# Reading the interface of a minibinder against a Vibrio YhcH/YjgK/YiaL family protein

The starting design is a 64-residue minibinder that rests a strand and a helix against a YhcH/YjgK/YiaL family protein from an unclassified Vibrio.

Target sequence: MHIGNLGNLALSSQLHPIVKDILNTVAEMIQRNDLPDGKRHLQEDVFLFTAEVDTETLDLRRSEIHNDFMDIQILLDGEERFGYSYKGYETVTDNQLDSNDIAFVDNVIDEKYVDLTAGDFIIFYPNQPHRPLICVDSPKAIKKMVVKINKKILS

Starting design: MLEFVFKMKFDKEHVVLYKDGDKYRFLIYDKKPDYSKPRDGVADEIVFDKKPDRSEVIYSVLNR

Backbone model:
């Protein structure tokens, strides 16, 4: 897991070279207001999308994992709370890894929380439990970009 | 009767989840829909047997 800001990528300089190149590319796209227009792939194993969606109270949010793709989640507008754990989880409750590269998990161990605002980004590695779309104060509309990087190009 | 649950925008696509009796219908539109006429202009549809999580909807659209 890594937390950073697109306005200060010097603090993200120790990330994998491919991840840094992608961060620089998407930072330039965002600065130009050049958001994806139906185009979902930067390259074969790297894609991105934008979502405009309302956050929810913690009790409505599920924790999730991905097996094949790393997440870079970038706040474009509004604020989002993320739950996460370094210690794992006890139960897989809705397994769609084969079809959608997502599974939901329960009994997340020692879950912690972090709040992001516009320009902030968070990186979740494969198999790390994370709980997105938690409201900070109350449910509100946000806009974010999610960049997906296949783990096979990072090995 | 379709009962509104939530909406999102996914790239240029407008996406609305409705409850339809015992099922949940996820309607996908290429243009902003008229919410008084939810069946008009539907480009694609995904049906769920139970209420999907917002992330489940996102990844279902990605992989359709």

The binder's first strand and the following loop pair with a target strand, through backbone hydrogen bonds from K9 to target E52 and from D11 to target T50. Just before the helix, binder D53 forms a salt bridge with target R61. Along the helix, R54 reaches target E56, S55 and E56 lie against target F104, and I58 and L62 cover target F49.

All structures and binding effects here are computed, and confirming them would take experiments. Each variant is compared with the reference, the best design so far. Residues belong to the binder unless marked as the target's.

## 1. D53Y

Predicted affinity is much lower with D53Y. Tyrosine still lies against target R62 and F104, but it cannot form the salt bridge with target R61. The missing charge, the added bulk or both may be responsible.

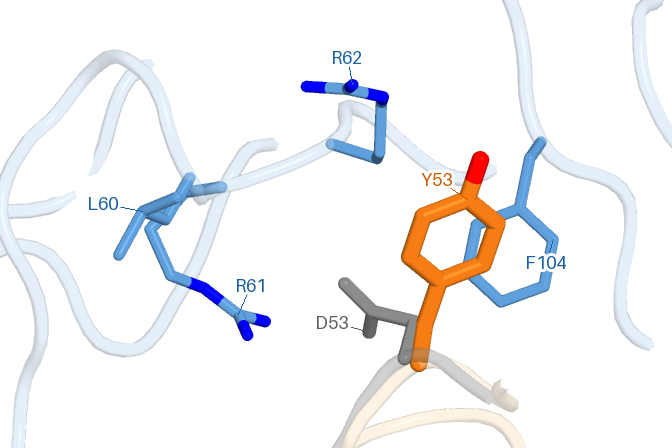
D53Y beside target L60, R61, R62 and F104, with the old side chain gray, the new one orange and target residues blue. Dashes in these pictures mark polar contacts in a single prediction; the description keeps to bonds found in a majority of the models.

## 2. K50N and N63Q

K50N with N63Q is predicted to be tolerated, and the reference stays. Loop position 50 has no lasting target contact before or after. In the helix, glutamine still touches target N100 but loses asparagine's hydrogen bond to it, a loss perhaps offset by new backbone bonds elsewhere.

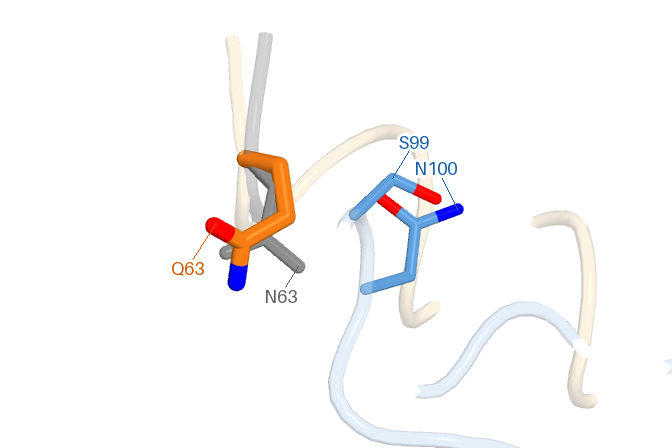
N63Q beside target S99 and N100.

## 3. R54W

R54W is predicted to be severely damaging. Tryptophan touches target E56 and L133 and hydrogen bonds to the former. However, it gives up arginine's salt bridge, its contact with target V53 and its bond to the backbone of target D54. This acidic patch appears to prefer a flexible, positive side chain.

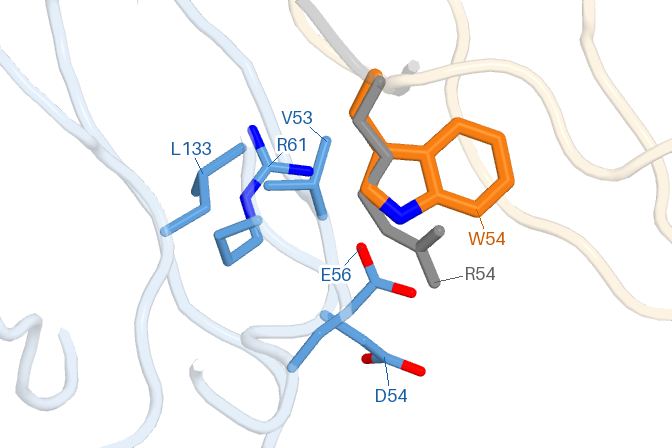
R54W among target V53, D54, E56, R61 and L133.

## 4. E56S and Y59N

Together, E56S and Y59N lower predicted affinity. Both shorten helix side chains. Serine keeps target F104 but no longer reaches target Q96, while asparagine sits against target N100 and I102 without tyrosine's hydrogen bonds to target H66 and K148. This variant alone cannot assign the cost.

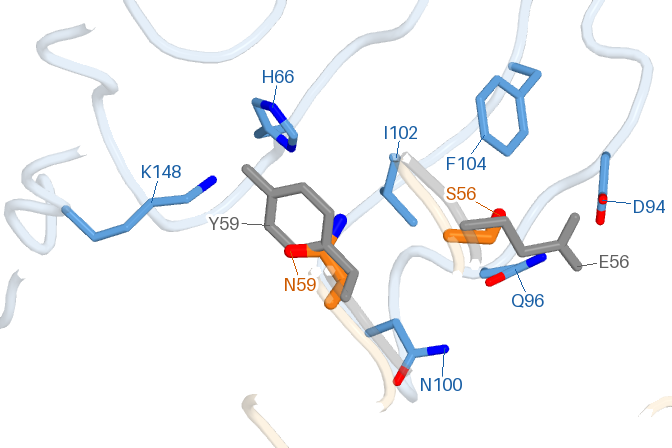
E56S and Y59N with target H66, Q96, N100, I102, F104 and K148.

## 5. E13Y and R54H

The variant carrying E13Y and R54H has lower predicted affinity. Position 13, on the second strand, makes no consistent target contact in either form. Histidine at 54 bonds to target R61 but leaves target V53, D54 and E56, and the salt bridge from K12 to target D37 also disappears. The shorter, mostly neutral histidine is the likelier cause, though it is not tested alone.

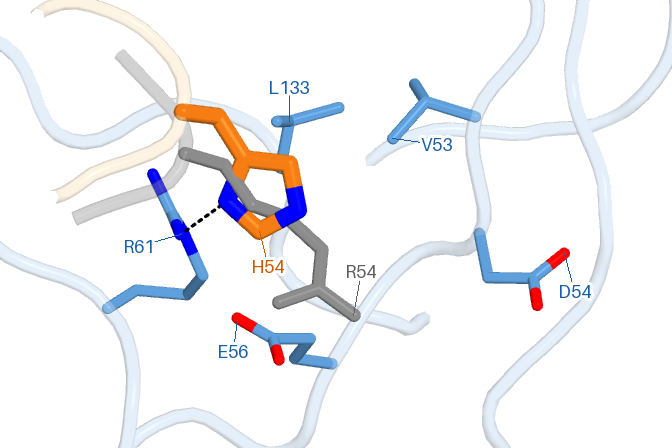
R54H among target V53, D54, E56, R61 and L133.

## 6. K9R and I58T

Combining K9R with I58T is predicted to be damaging. Arginine adds a salt bridge to target E52, and threonine still touches target F49, though it offers less nonpolar surface. Meanwhile F10 and D11 leave target F49, and the backbone pairing with target T50 breaks. These losses may outweigh the new charge pair.

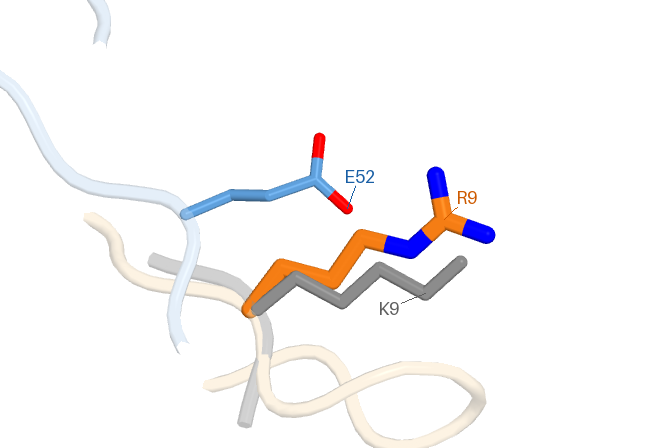
K9R beside target E52.

## 7. D53P

Predicted affinity falls sharply with D53P. The variant has no reliably modelled placement, so its contacts cannot be read. Proline removes the charge facing target R61 and constrains the backbone just before the helix, either of which could matter.

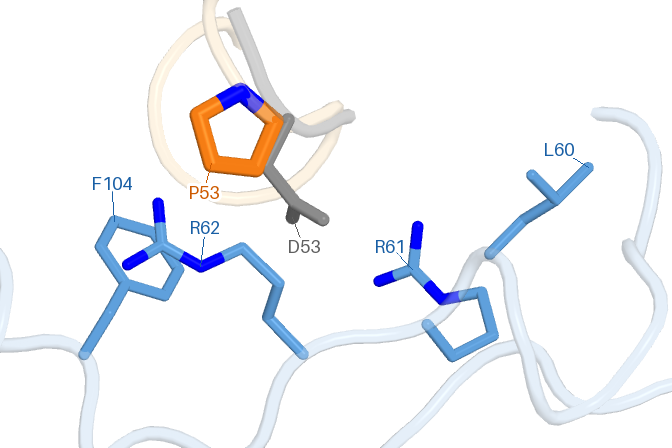
D53P with target L60, R61, R62 and F104.

## 8. D11G

D11G is predicted to be advantageous, and this variant becomes the reference. Glycine gives up aspartate's contact with target F49 and its side-chain bond to target T50, but keeps the backbone pairing. F10 now meets target G38, and K12 pairs its backbone with target D37, although Y59 loses its bond to target H66. Glycine's small size and flexibility may let the loop settle closer.

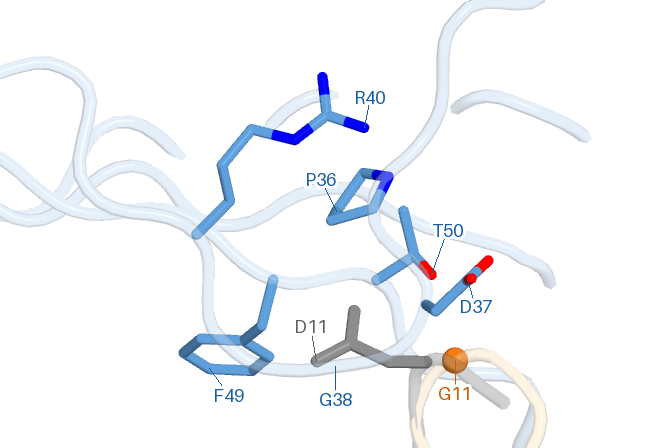
D11G near target P36, D37, G38, F49 and T50.

## 9. G11R

Against the new reference, G11R gives much lower predicted affinity. Arginine touches target L35, P36 and D37, forming a salt bridge with the last. Yet the loop's backbone bonds to target T50 and D37 are gone, suggesting that making room for a long side chain displaces it.

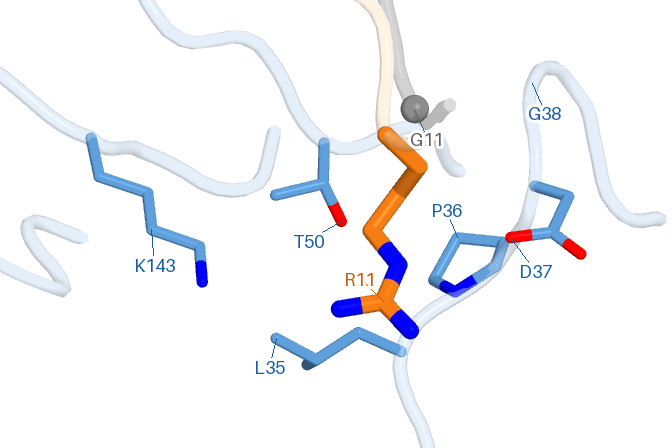
G11R near target L35, P36, D37, G38 and T50.

## 10. D53V and L62K

D53V with L62K is predicted to be highly damaging, and the modelled complex is too uncertain to interpret. Valine cannot pair with the charge of target R61. Lysine brings a positive charge to where leucine lay against target K39, F47 and F49. Either substitution could be at fault.

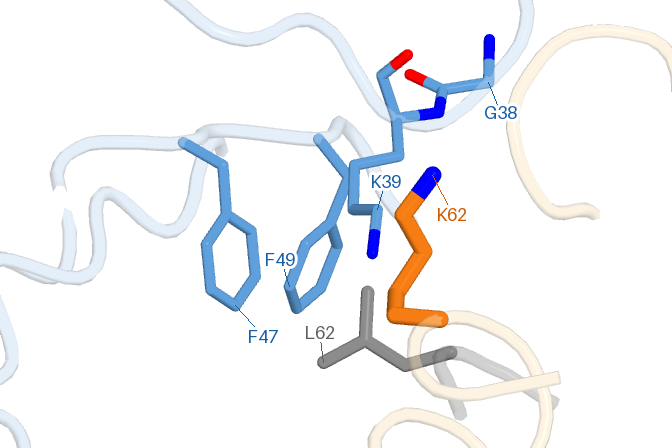
L62K with target G38, K39, F47 and F49.

## 11. L62F

L62F leaves predicted affinity about the same and is not carried forward. Phenylalanine keeps target K39 and F49, adds a backbone hydrogen bond to the former and loses target F47. The pairing of G11 with target T50 also goes, while F10 gains one with target G38. This end of the helix seems able to accommodate a larger hydrophobic residue.

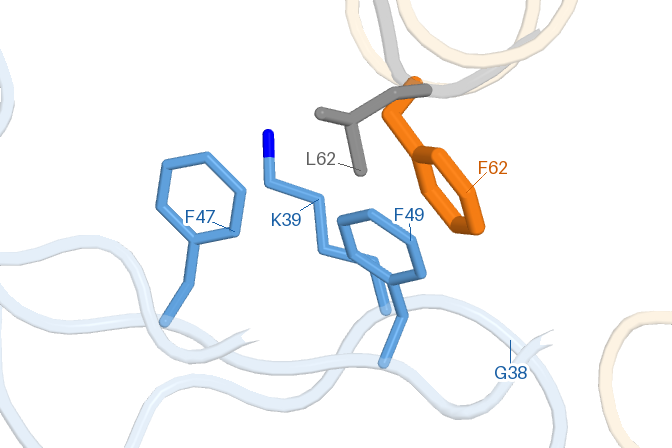
L62F with target G38, K39, F47 and F49.

## 12. G11L

With G11L, predicted affinity is far lower. Leucine touches target G38 and K39, but the backbone bond to target T50 is lost, as are the salt bridges from K9 to target E52 and from K12 to target D37. Since leucine and arginine both fare badly, size or backbone freedom probably matters more here than charge.

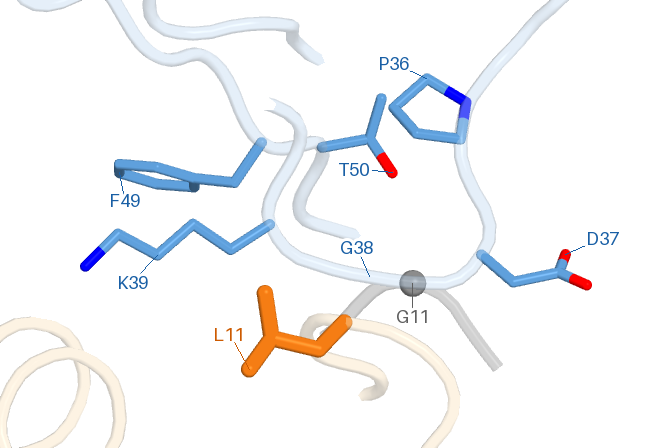
G11L near target D37, G38, K39, F49 and T50.

## 13. E56W

The substitution E56W is predicted to be damaging. Tryptophan removes a negative charge near target D94 and lies across target D94, Q96 and F104, but loses the hydrogen bond to target Q96. Farther away, G11 and K12 lose their backbone-to-backbone bonds with the target, so the large ring may shift how the binder sits.

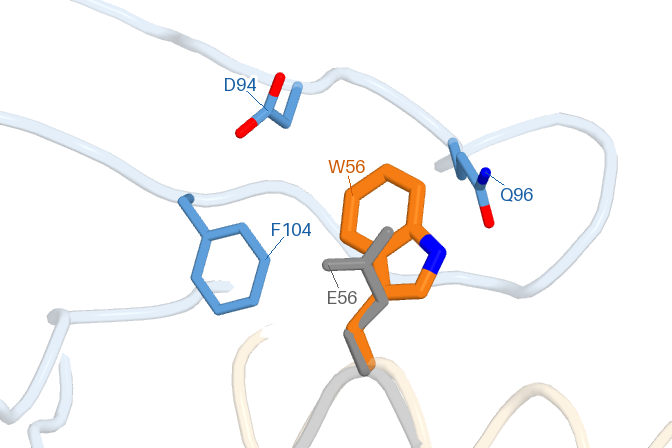
E56W beside target D94, Q96 and F104.

## 14. R54K and E56S

Predicted affinity is essentially unchanged by R54K with E56S, so the reference stays. Lysine reproduces arginine's contacts, including the salt bridge to target E56. Serine loses target Q96 but touches target I102 and F104. This points toward Y59N as the costly substitution in variant 4, although the backgrounds differ and lysine could be compensating here.

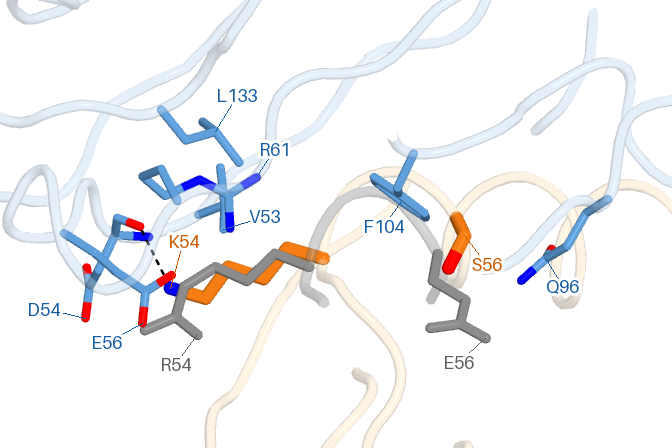
R54K and E56S with target V53, D54, E56, Q96, F104 and L133.

## 15. D53I and S55Y

D53I and S55Y together lower predicted affinity greatly. No dependable binding arrangement emerges. Isoleucine removes the charge that paired with target R61, and tyrosine may crowd the space where serine bonded to target E64, but their effects cannot be separated.

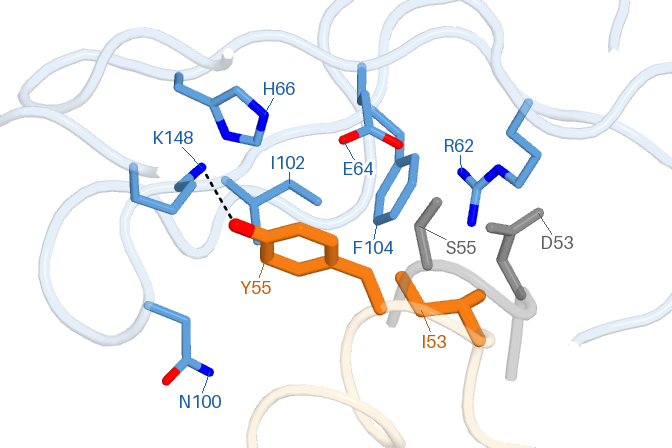
D53I and S55Y with target R62, E64, H66, I102 and F104.

## 16. F10I and R54K

Predicted affinity is higher with F10I and R54K, and both are carried forward. On the first strand, isoleucine only grazes target D37 and T50, whereas phenylalanine lay against target G38 and F49. Lysine again preserves arginine's contacts. Elsewhere, Y59 now reaches target F49 and N63 bonds to target K39. The helix may sit better, but the contacts at the substituted positions do not explain the gain, and neither substitution is tested alone.

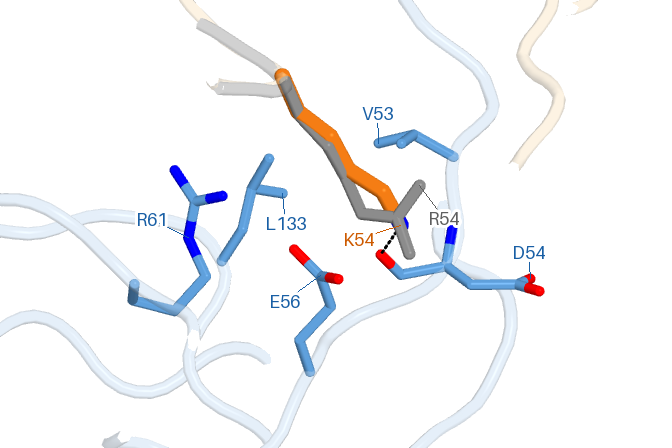
R54K among target V53, D54, E56, R61 and L133.

## The final design

The best design is variant 16, which carries F10I, D11G and R54K. Its predicted affinity is much higher than that of the start, and its interface is modelled with confidence.

Final design: MLEFVFKMKIGKEHVVLYKDGDKYRFLIYDKKPDYSKPRDGVADEIVFDKKPDKSEVIYSVLNR

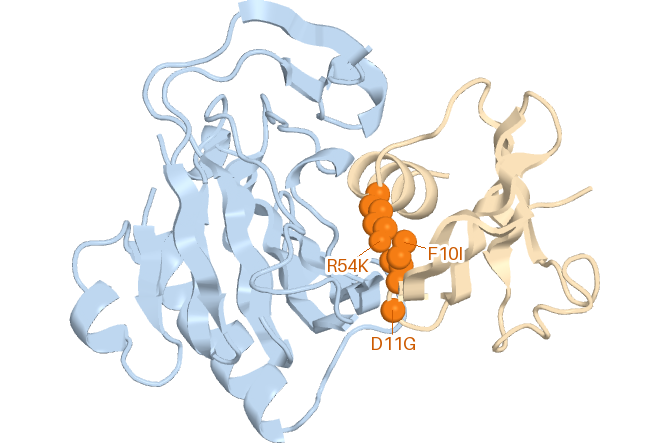
The final complex, with the target pale blue, the binder pale orange and the side chains that differ from the start as orange spheres.

## What this target wants from a binder

The predictions favor a strand and loop that approach closely enough to pair backbones: K9 with target E52, G11 with target T50 and K12 with target D37. The lysines also form salt bridges with their acidic partners. Glycine is the best residue tried at 11, where bulky replacements fare much worse even as they add contacts of their own.

Around the start of the helix, the predictions favor complementary charges: aspartate at 53 for target R61, and lysine or arginine at 54 for target E56. Every variant that replaces D53 has far lower predicted affinity. Farther along, they favor keeping serine at 55, hydrophobic residues at 58 and 62 over target F49, and tyrosine at 59 toward target H66 and K148. These last preferences, like that for isoleucine at 10, rest mostly on paired substitutions.

The changes to avoid are bulk at 11, loss of aspartate at 53, rings at 54 and tryptophan at 56.